A binder at this site had to cover aromatic side chains and a proline-rich loop while satisfying the polar groups of neighbouring β-strands, which lose their hydrogen bonds to water on burial. The target was a Pseudomonas protein containing a putative glycosyl hydrolase family 98 carbohydrate-binding module, possibly represented here by a single domain, and the binder was a 66-residue helical minibinder. All structures and outcomes below were computed, and none was measured.

Target sequence: MNTKLIDETTFDEEEWNGWYADSAYPMEIVKQGSRYYAQPGPTSPSAIAVLTKHFSLKHGEEHLFQLRYKATVDAWYTLYFDQRTLTSVELKKTSEATISVPFKLVESEGGPGSLRIQIQPPPDSRNDAVAIDTLYLAAVSR

Starting binder sequence: NKLLDEFLSDPNKKSFFKFAVKLYKKYSPETFKKYAYQVAVNPFKFDEELAKEIVRLLYEYIKSLQ

Computed backbone of the complex, before any changes:
Amino acid sequence: MNTKLIDETTFDEEEWNGWYADSAYPMEIVKQGSRYYAQPGPTSPSAIAVLTKHFSLKHGEEHLFQLRYKATVDAWYTLYFDQRTLTSVELKKTSEATISVPFKLVESEGGPGSLRIQIQPPPDSRNDAVAIDTLYLAAVSR
Amino acid sequence: NKLLDEFLSDPNKKSFFKFAVKLYKKYSPETFKKYAYQVAVNPFKFDEELAKEIVRLLYEYIKSLQ
């Protein structure tokens, strides 16, 4: 099994690396120790995190998307490619975890498109309830 | 239950039902209503008026199974 890196975002030096927030849910990057995290900003009306990045990916090729995060509450994680839900699952509270989502694009989805992550903790959660450390995308071959 | 079977025939509605069951087990009724509504509208894309009714009906149904 071989992986070819397409994109890795660690938010180091407050760099978004082309990820952008939904205007309804402003995001910030914070430094905690030697690590940087993306999380809902202090002016956001809720602790919902939505980040999008555009990619040009090949249909038929297996991809792997990884989210590394910390969380003080359980939360609901949804990953989209364009309009299609790739996963929708619970994230458990943790000091650190990585969740991996393998996916393959159908023919009509090849070329320009977007990945969108959405993380929804319970209502009235603190804006730092879930913080994102790393977003990682690779192509996988066998 | 015929109505539930028809609801669950749609994969999107089935996934939302599974989420609602988890919420019922973990949270107070007030938190369930707020959280389930939020998720019903996005990412599950129920219409806002429909989402309110779906959340109410699913809460009562899940409660009835306990």
């Amino acid at each position: 099994m071989n992986t070819k890196l397409i994109d890795e975002t660690t938010f180091d030096e407050e760099e978004w690396n082309g990820w952008y927030a939904d205007s309804a849910y402003p995001m910030e990057i914070v430094k905690q120790g030697s690590r940087y995290y993306a999380q809902p900003g202090p002016t956001s009306p809720s602790a919902i995190a939505v980040l999008t990045k555009h990619f040009s990916l090949k249909h038929g090729e297996e991809h792997l998307f990884q989210l590394r995060y910390k969380a003080t509450v359980d939360a609901w994680y949804t990953l989209y490619f364009d309009q299609r839900t790739l996963t929708s699952v619970e994230l458990k509270k943790t000091s650190e975890a990585t969740i991996s989502v393998p996916f393959k694009l159908v023919e009509s989805e090849g070329g320009p498109g977007s990945l969108r992550i959405q993380i929804q903790p319970p209502p009235d959660s603190r804006n730092d309830a879930v913080a994102i450390d790393t977003l990682y995308l690779a192509a996988v071959s066998r | 239950n015929k109505l539930l079977d028809e609801f669950l025939s749609d994969p999107n509605k089935k996934s939302f039902f599974k989420f609602a069951v988890k919420l019922y087990k973990k949270y107070s009724p007030e938190t369930f209503k707020k959280y389930a509504y939020q998720v019903a509208v996005n990412p599950f894309k129920f219409d806002e008026e429909l989402a309110k009714e779906i959340v109410r009906l699913l809460y009562e149904y899940i409660k009835s199974l306990q």

The first variant was K26Q+Y27E+N42R. In the starting binder, Lys26 formed salt bridges with target Asp74 and Glu90, Tyr27 lay against target Pro122, and Asn42 hydrogen-bonded to target Gln118 and Gln120. Predicted binding dropped sharply, and no reliable pose emerged. Lost charge pairing and lost aromatic cover of the proline were both plausible causes.

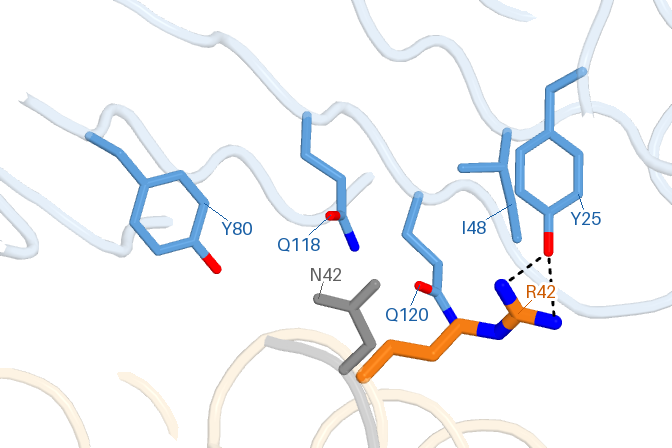
N42R is shown near target Tyr25, Ile48, Gln118 and Gln120, with the old side chain gray, the new one orange and target residues blue. Dashes in these pictures mark polar contacts in a single prediction; a bond that most other predictions lack is treated as absent in the text.

F19A+K22Y+Y35W altered binder Phe19, which rested on target Trp76, and Lys22, which grazed Trp76 and target Glu90. Binder Tyr35 lay along target Gln120 to Pro123 and hydrogen-bonded to the Gln120 backbone. The variant was a heavy loser in predicted binding and could not be placed with confidence. Alanine probably left Trp76 uncovered, while tryptophan could not reproduce the tyrosine's hydroxyl.

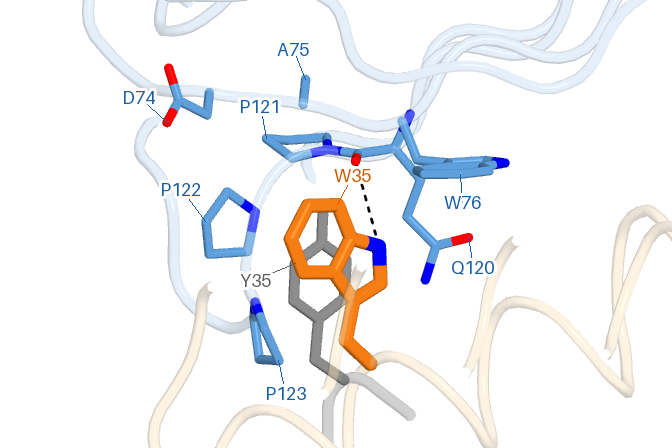
Y35W is shown beside target Trp76 and Gln120 to Pro123.

F19Y+Y27E+Y35P+N42L replaced the binder's aromatic contacts with target Trp76 and the proline loop, along with the amide that bonded to target Gln118. Modelled binding was greatly diminished, and the pose was uncertain. Among several possible causes, proline at position 35 removed a ring and may have distorted the third helix.

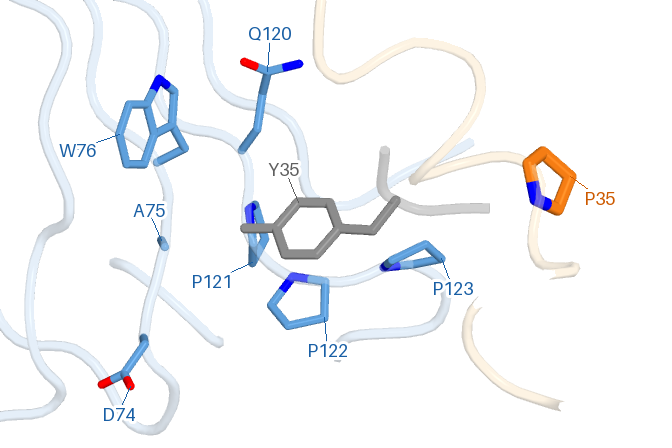
Y35P, laid onto the earlier design's pose, is shown with target Trp76 and Gln120 to Pro123.

In K34E+P43Q+K45F, the original binder Lys34 touched target Pro123 and paired with Asp124, Pro43 sat on target Thr78 and Tyr80, and Lys45 hydrogen-bonded to target Gln83. The prediction was a gain in affinity, and this became the best design so far. Gln43 hydrogen-bonded to target Thr78 and the Trp76 backbone, Phe45 settled on Tyr80, and Glu34 kept the Pro123 contact without the salt bridge. Binder Asn12 reached target Ser88, and Ser15 and Phe16 reached Trp76, while Lys26 lost its salt bridges and its proximity to the like-charged target Lys92. An amide suited to the polar strand and a ring suited to Tyr80 may both have helped.

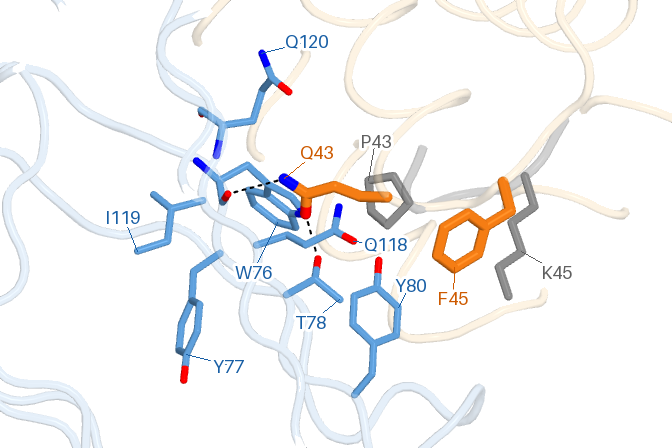
P43Q+K45F is shown with target Trp76, Thr78, Tyr80 and Gln118.

Y27L+N42K+Q43F+F45G changed binder Tyr27 on target Pro122, Asn42 (now against target Ile48), the hydrogen-bonding Gln43, and Phe45 on target Tyr80. Computed binding fell steeply, with no dependable pose. Phenylalanine could not supply the glutamine's side-chain bonds, and glycine offered Tyr80 no side chain, so several losses probably accumulated.

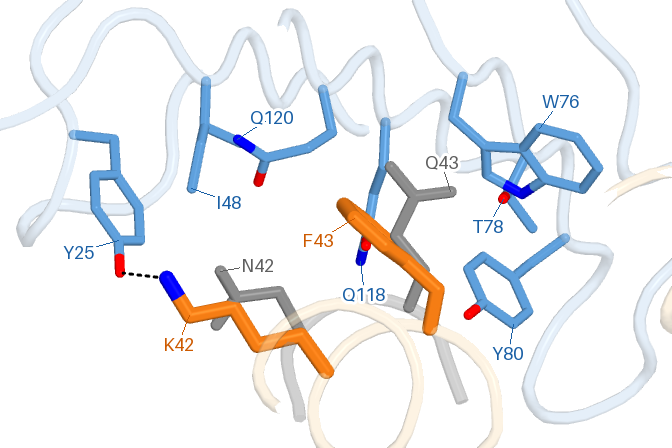
Q43F+N42K is shown with target Ile48, Thr78, Tyr80 and Gln118.

Y35W+V39L+Q43L+F45E involved binder Tyr35 on the proline loop, Val39 against target Trp76 and Gln120, Gln43 on target Thr78, and Phe45 on target Tyr80. It ranked as a substantial loser for predicted binding, and its placement was unresolved. Losing the hydroxyl and the amide together may have left polar target groups without partners.

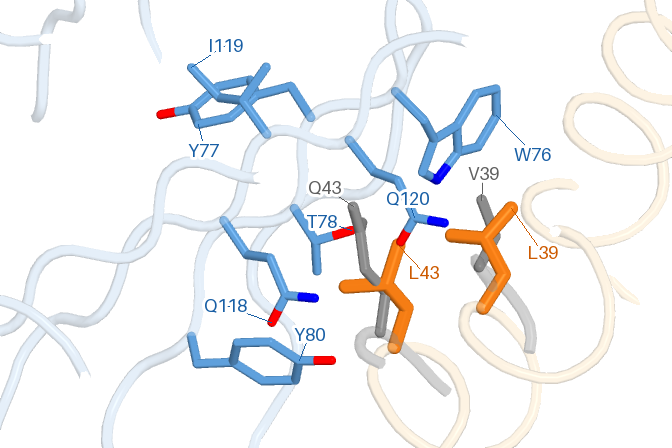
Q43L+V39L is shown with target Trp76, Thr78, Gln118 and Gln120.

Of the binder residues changed in N1S+S15K+L23M, only Ser15 had steady contact, with target Trp76. Predicted binding was enhanced, and all three edits were carried forward. Lys15 hydrogen-bonded to the backbone of target Ser88 and lay against Val89, whereas Met23 only brushed target Asp74 and Ser1 stayed clear. The lysine's reach to another strand was the most visible explanation, although it was not tested alone.

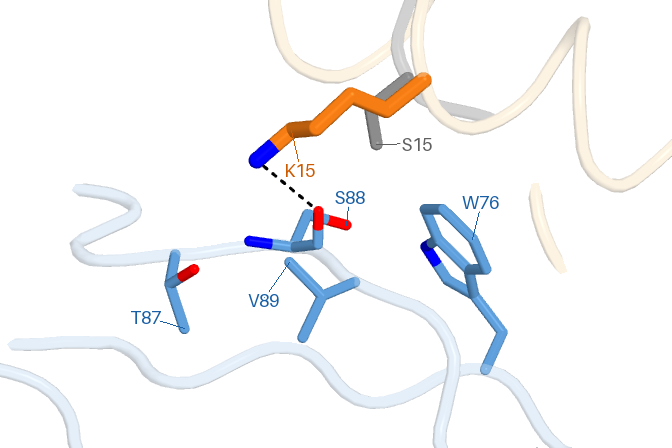
S15K is shown with target Trp76, Ser88 and Val89.

The single edit N42M replaced a binder asparagine that touched target Ile48 and bonded through its backbone to target Gln118. The computed result was higher affinity, making this the best design so far. Met42 kept both interactions and extended to target Tyr25, and binder Gln43 gained a hydrogen bond to the target Thr78 backbone. The long, flexible, nonpolar side chain probably matched the Tyr25 and Ile48 patch better than a short amide.

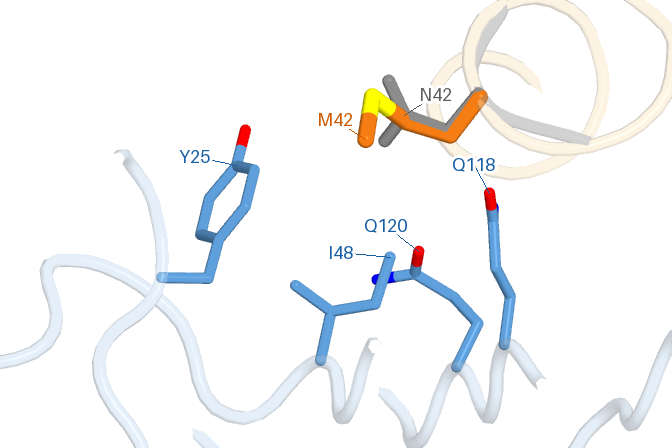
N42M is shown with target Tyr25, Ile48, Gln118 and Gln120.

N12L+F19Y+Y35L+Q38L replaced binder Asn12, bonded to the target Ser88 backbone, and Tyr35 and Gln38, both bonded to target Gln120. It also altered Phe19, by then spanning target Asp74, Ala75, Trp76 and Glu90. Predicted binding dropped markedly, and no trustworthy pose remained. Leucine side chains cannot form hydrogen bonds, which may have accounted for much of the loss.

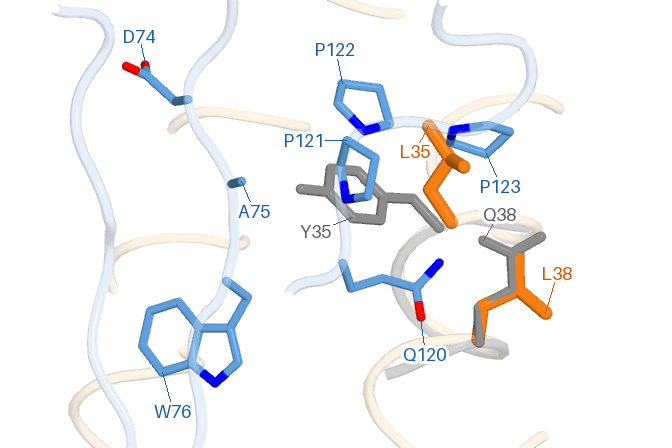
Y35L+Q38L, laid onto the earlier design's pose, is shown with target Trp76 and Gln120 to Pro123.

K15I+Y35F+Q38A+F44R changed binder Lys15, bonded to target Ser88, Tyr35 and Gln38, bonded to target Gln120, and Phe44, which skimmed target Trp76 and Ser88. The variant was a major loser in modelled binding and lacked a credible pose. Y35F removed only a hydroxyl, hinting that the ring alone was insufficient, but the other edits, including a charge at the possibly structural Phe44, could equally have been responsible.

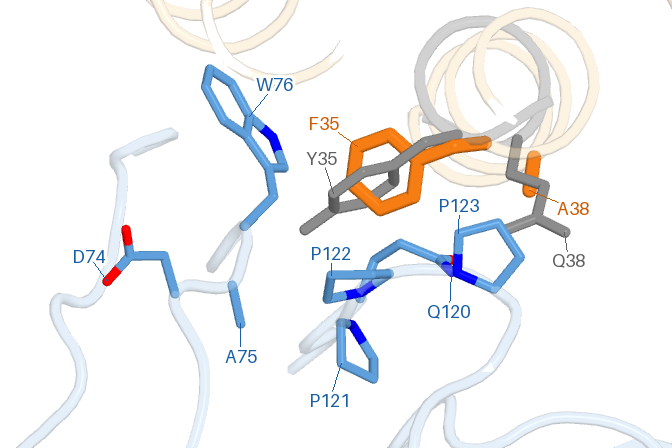
Y35F+Q38A is shown with target Trp76 and Gln120 to Pro123.

F16L+Y35E+M42L+F45L affected binder Phe16 on target Trp76, Tyr35 on the proline loop, Met42 on target Tyr25 and Ile48, and Phe45 on target Tyr80. Expected binding was severely diminished, and the binder could not be located reliably. The smaller aliphatic groups probably covered the target's rings less well, and Glu35 may have brought negative charge near target Asp74 and Asp124.

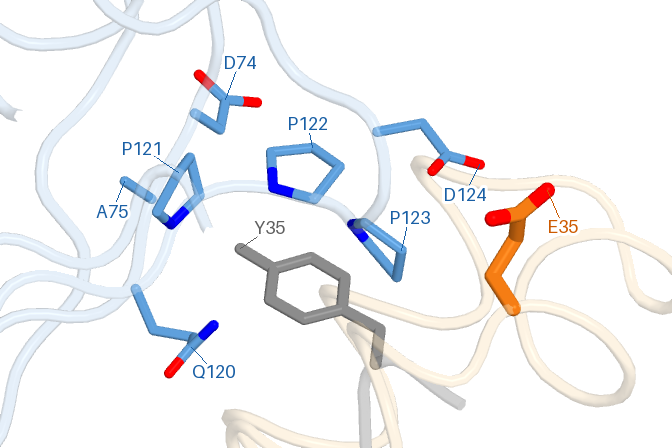
Y35E, laid onto the earlier design's pose, is shown with target Asp74 and Gln120 to Asp124.

In K15T+F19R+Q38F, the outgoing binder residues were Lys15 at target Ser88 and Val89, Phe19 over target Trp76, and Gln38 at target Gln120. The prediction was a large loss in affinity, with no well-defined pose. Threonine was probably too short to reach Ser88, and the nearby acidic residues may not have compensated for burying arginine against the tryptophan.

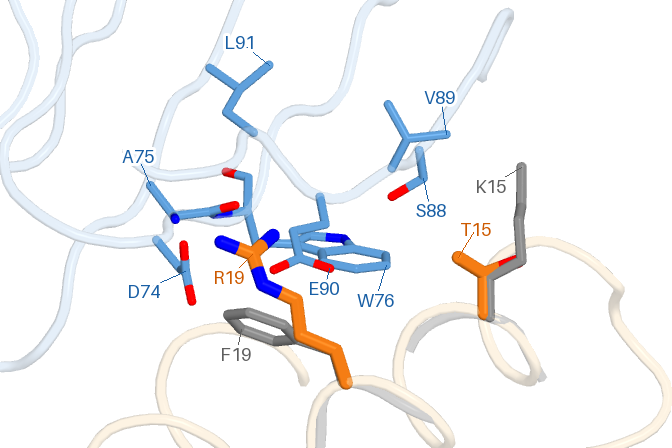
F19R+K15T, laid onto the earlier design's pose, is shown with target Asp74, Trp76, Ser88 and Glu90.

F19L+E34K+V39F+F45G changed binder Phe19 and Val39, both on target Trp76, Glu34 on target Pro123, and Phe45 on target Tyr80. Computed binding fell considerably. Leu19 touched only Trp76, Phe39 kept the valine's partners, Gly45 lost contact, and binder Asn12 and Lys15 lost their bonds to target Ser88. Salt bridges returned, from Lys34 to target Asp124 and from binder Lys26 to target Asp74 and Glu90, but apparently could not offset the lost packing and hydrogen bonds.

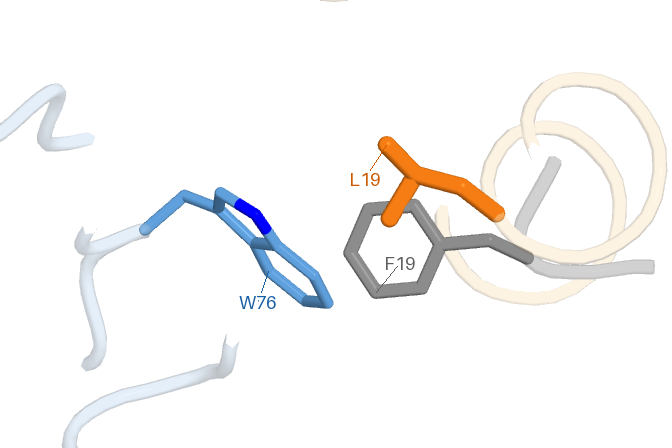
F19L is shown with target Trp76, the old binder laid onto the new pose.

K13Q+A20L+V21I+I54L altered binder residues that had no steady contact with the target. It was a winner for predicted binding and became the best design so far. The new residues also stayed off the target, yet binder Lys15 moved from target Val89 to Trp76, Lys26 paired with target Asp74, and Tyr35 bonded to the Trp76 backbone. Binder Asn12 and Gln38 lost their hydrogen bonds. Direct contacts did not explain the gain, which may have come from repacking of the binder's helices.

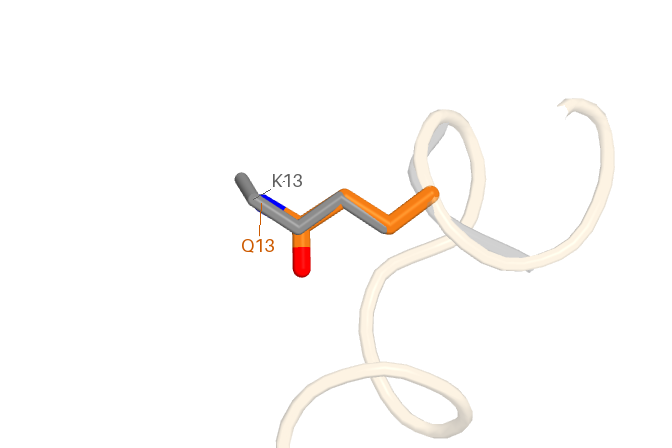
K13Q is shown, with no target residue close enough to be drawn.

K15R+M42V+Q43F replaced binder Lys15 at target Trp76 and Ser88, Met42 on target Tyr25, Ile48 and Gln120, and Gln43, bonded to target Trp76, Thr78 and Gln120. Modelled binding was strongly diminished. Arg15 preserved the lysine's contacts, but Val42 lost the methionine's packing. Phe43 packed broadly across the strands while keeping only its backbone bond to target Tyr80, suggesting that bulk was a poor substitute for the amide's hydrogen bonds.

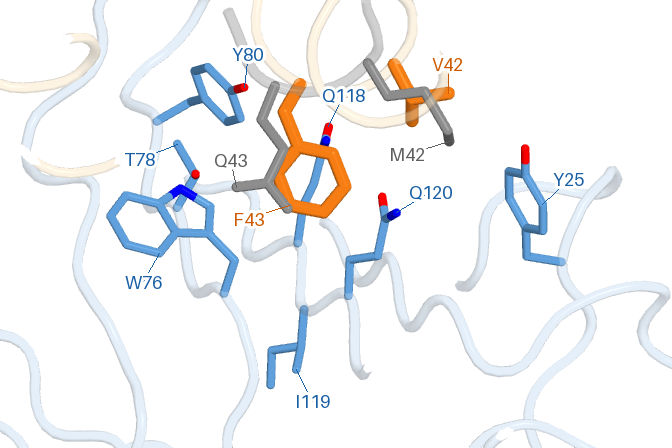
Q43F+M42V is shown with target Tyr25, Trp76, Thr78 and Gln120.

F19M+E34F+V39Y+F45Y involved binder Phe19 and Val39 on target Trp76, Glu34 on target Pro123, and Phe45 on target Tyr80. The computed outcome was much lower affinity, without a convincing pose. Methionine lacked the flat face of Phe19, and tyrosine may have crowded the space that Val39 occupied.

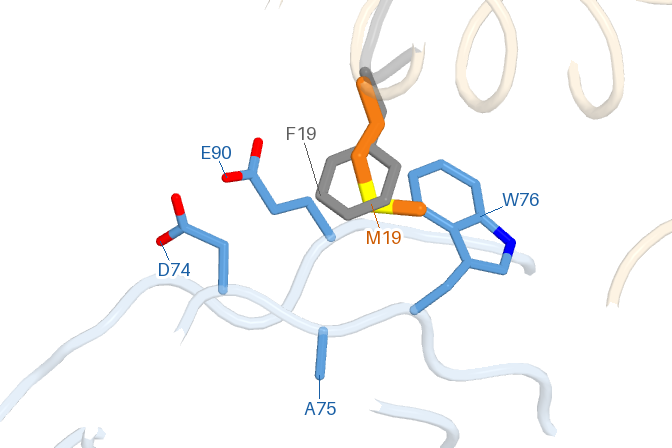
F19M, laid onto the earlier design's pose, is shown with target Asp74, Ala75, Trp76 and Glu90.

F19A+V39L+Q43Y changed binder Phe19, Val39 and Gln43, all of which engaged target Trp76. Predicted binding dropped steeply, and the pose was indeterminate. Removing a ring on one side of the tryptophan while enlarging its other neighbours probably spoiled the fit around it.

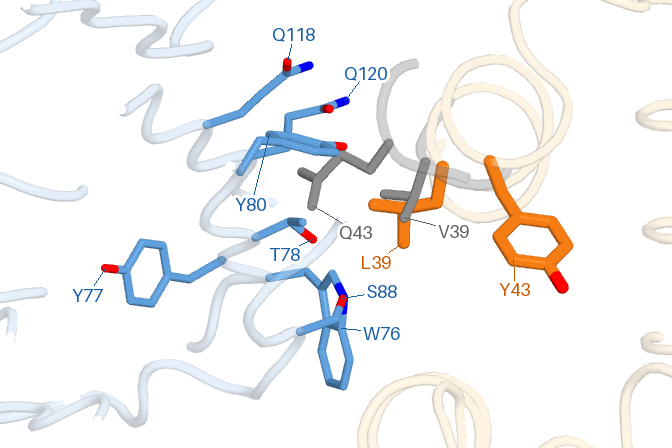
Q43Y+V39L, laid onto the earlier design's pose, is shown with target Trp76, Thr78, Tyr80 and Gln120.

N12S+K15R+Q38N+M42V altered binder Asn12 and Lys15 at target Ser88, Gln38, by then only skirting target Gln120 and Pro123, and Met42 on target Tyr25 and Ile48. It was a pronounced loser for predicted binding. Arg15 again retained the lysine's contacts, while Ser12, Asn38 and Val42 made only glancing ones. Valine's failure to reach Tyr25 and Ile48 was a likely contributor, consistent with the isolated gain from N42M.

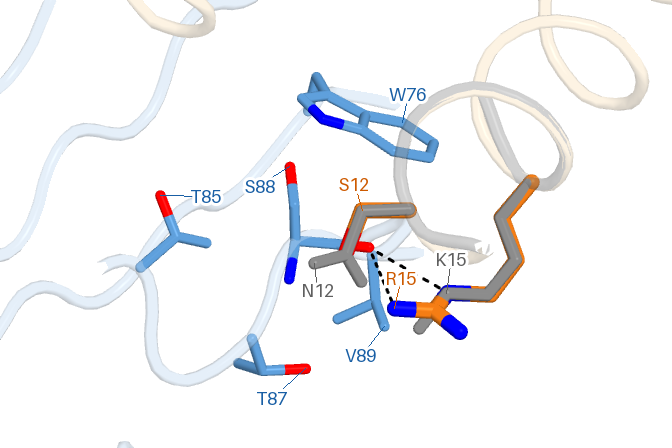
K15R+N12S is shown with target Trp76, Ser88 and Val89.

The best design overall combined K34E+P43Q+K45F, N1S+S15K+L23M, N42M and K13Q+A20L+V21I+I54L. It ranked far above the start in predicted binding, and its interface was modelled with confidence.

Final binder sequence: SKLLDEFLSDPNQKKFFKFLIKMYKKYSPETFKEYAYQVAVMQFFFDEELAKELVRLLYEYIKSLQ

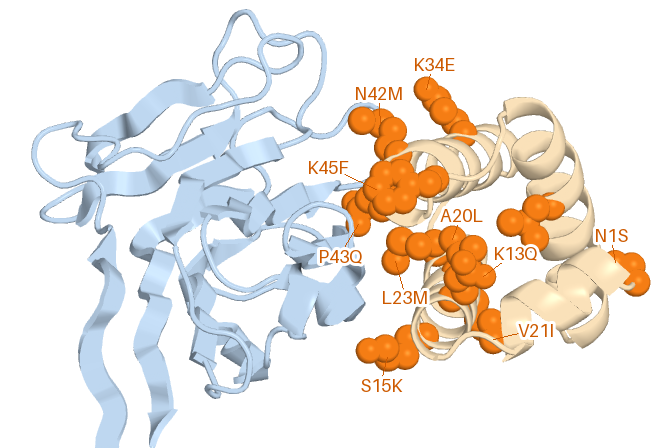
The whole final complex is shown with the target pale blue, the binder pale orange and side chains that differ from the start as orange spheres.

The predictions favored a binder that enclosed target Trp76 with phenylalanines at positions 16 and 19 and a compact valine at 39. They favored tyrosine at 35, laying its ring along the target's proline loop and bonding to the Trp76 and Gln120 backbones, with Tyr27 covering target Pro122. The polar strands were best served by glutamine at 43, bonding to target Thr78 and its neighbours, and by lysine at 15, reaching the target Ser88 backbone. At the nonpolar margins, methionine at 42 suited target Tyr25 and Ile48, and phenylalanine at 45 suited target Tyr80. Binder Lys22 and Lys26 complemented the acidic edge at target Asp74 and Glu90, though salt bridges alone did not track the ranking.

The predictions disfavored variants that replaced Phe19 or Tyr35, enlarged Val39, shortened Met42, or traded the Gln43 amide for a hydrophobic group. Only N42M was tested alone, so the other preferences remained inferences from combined edits.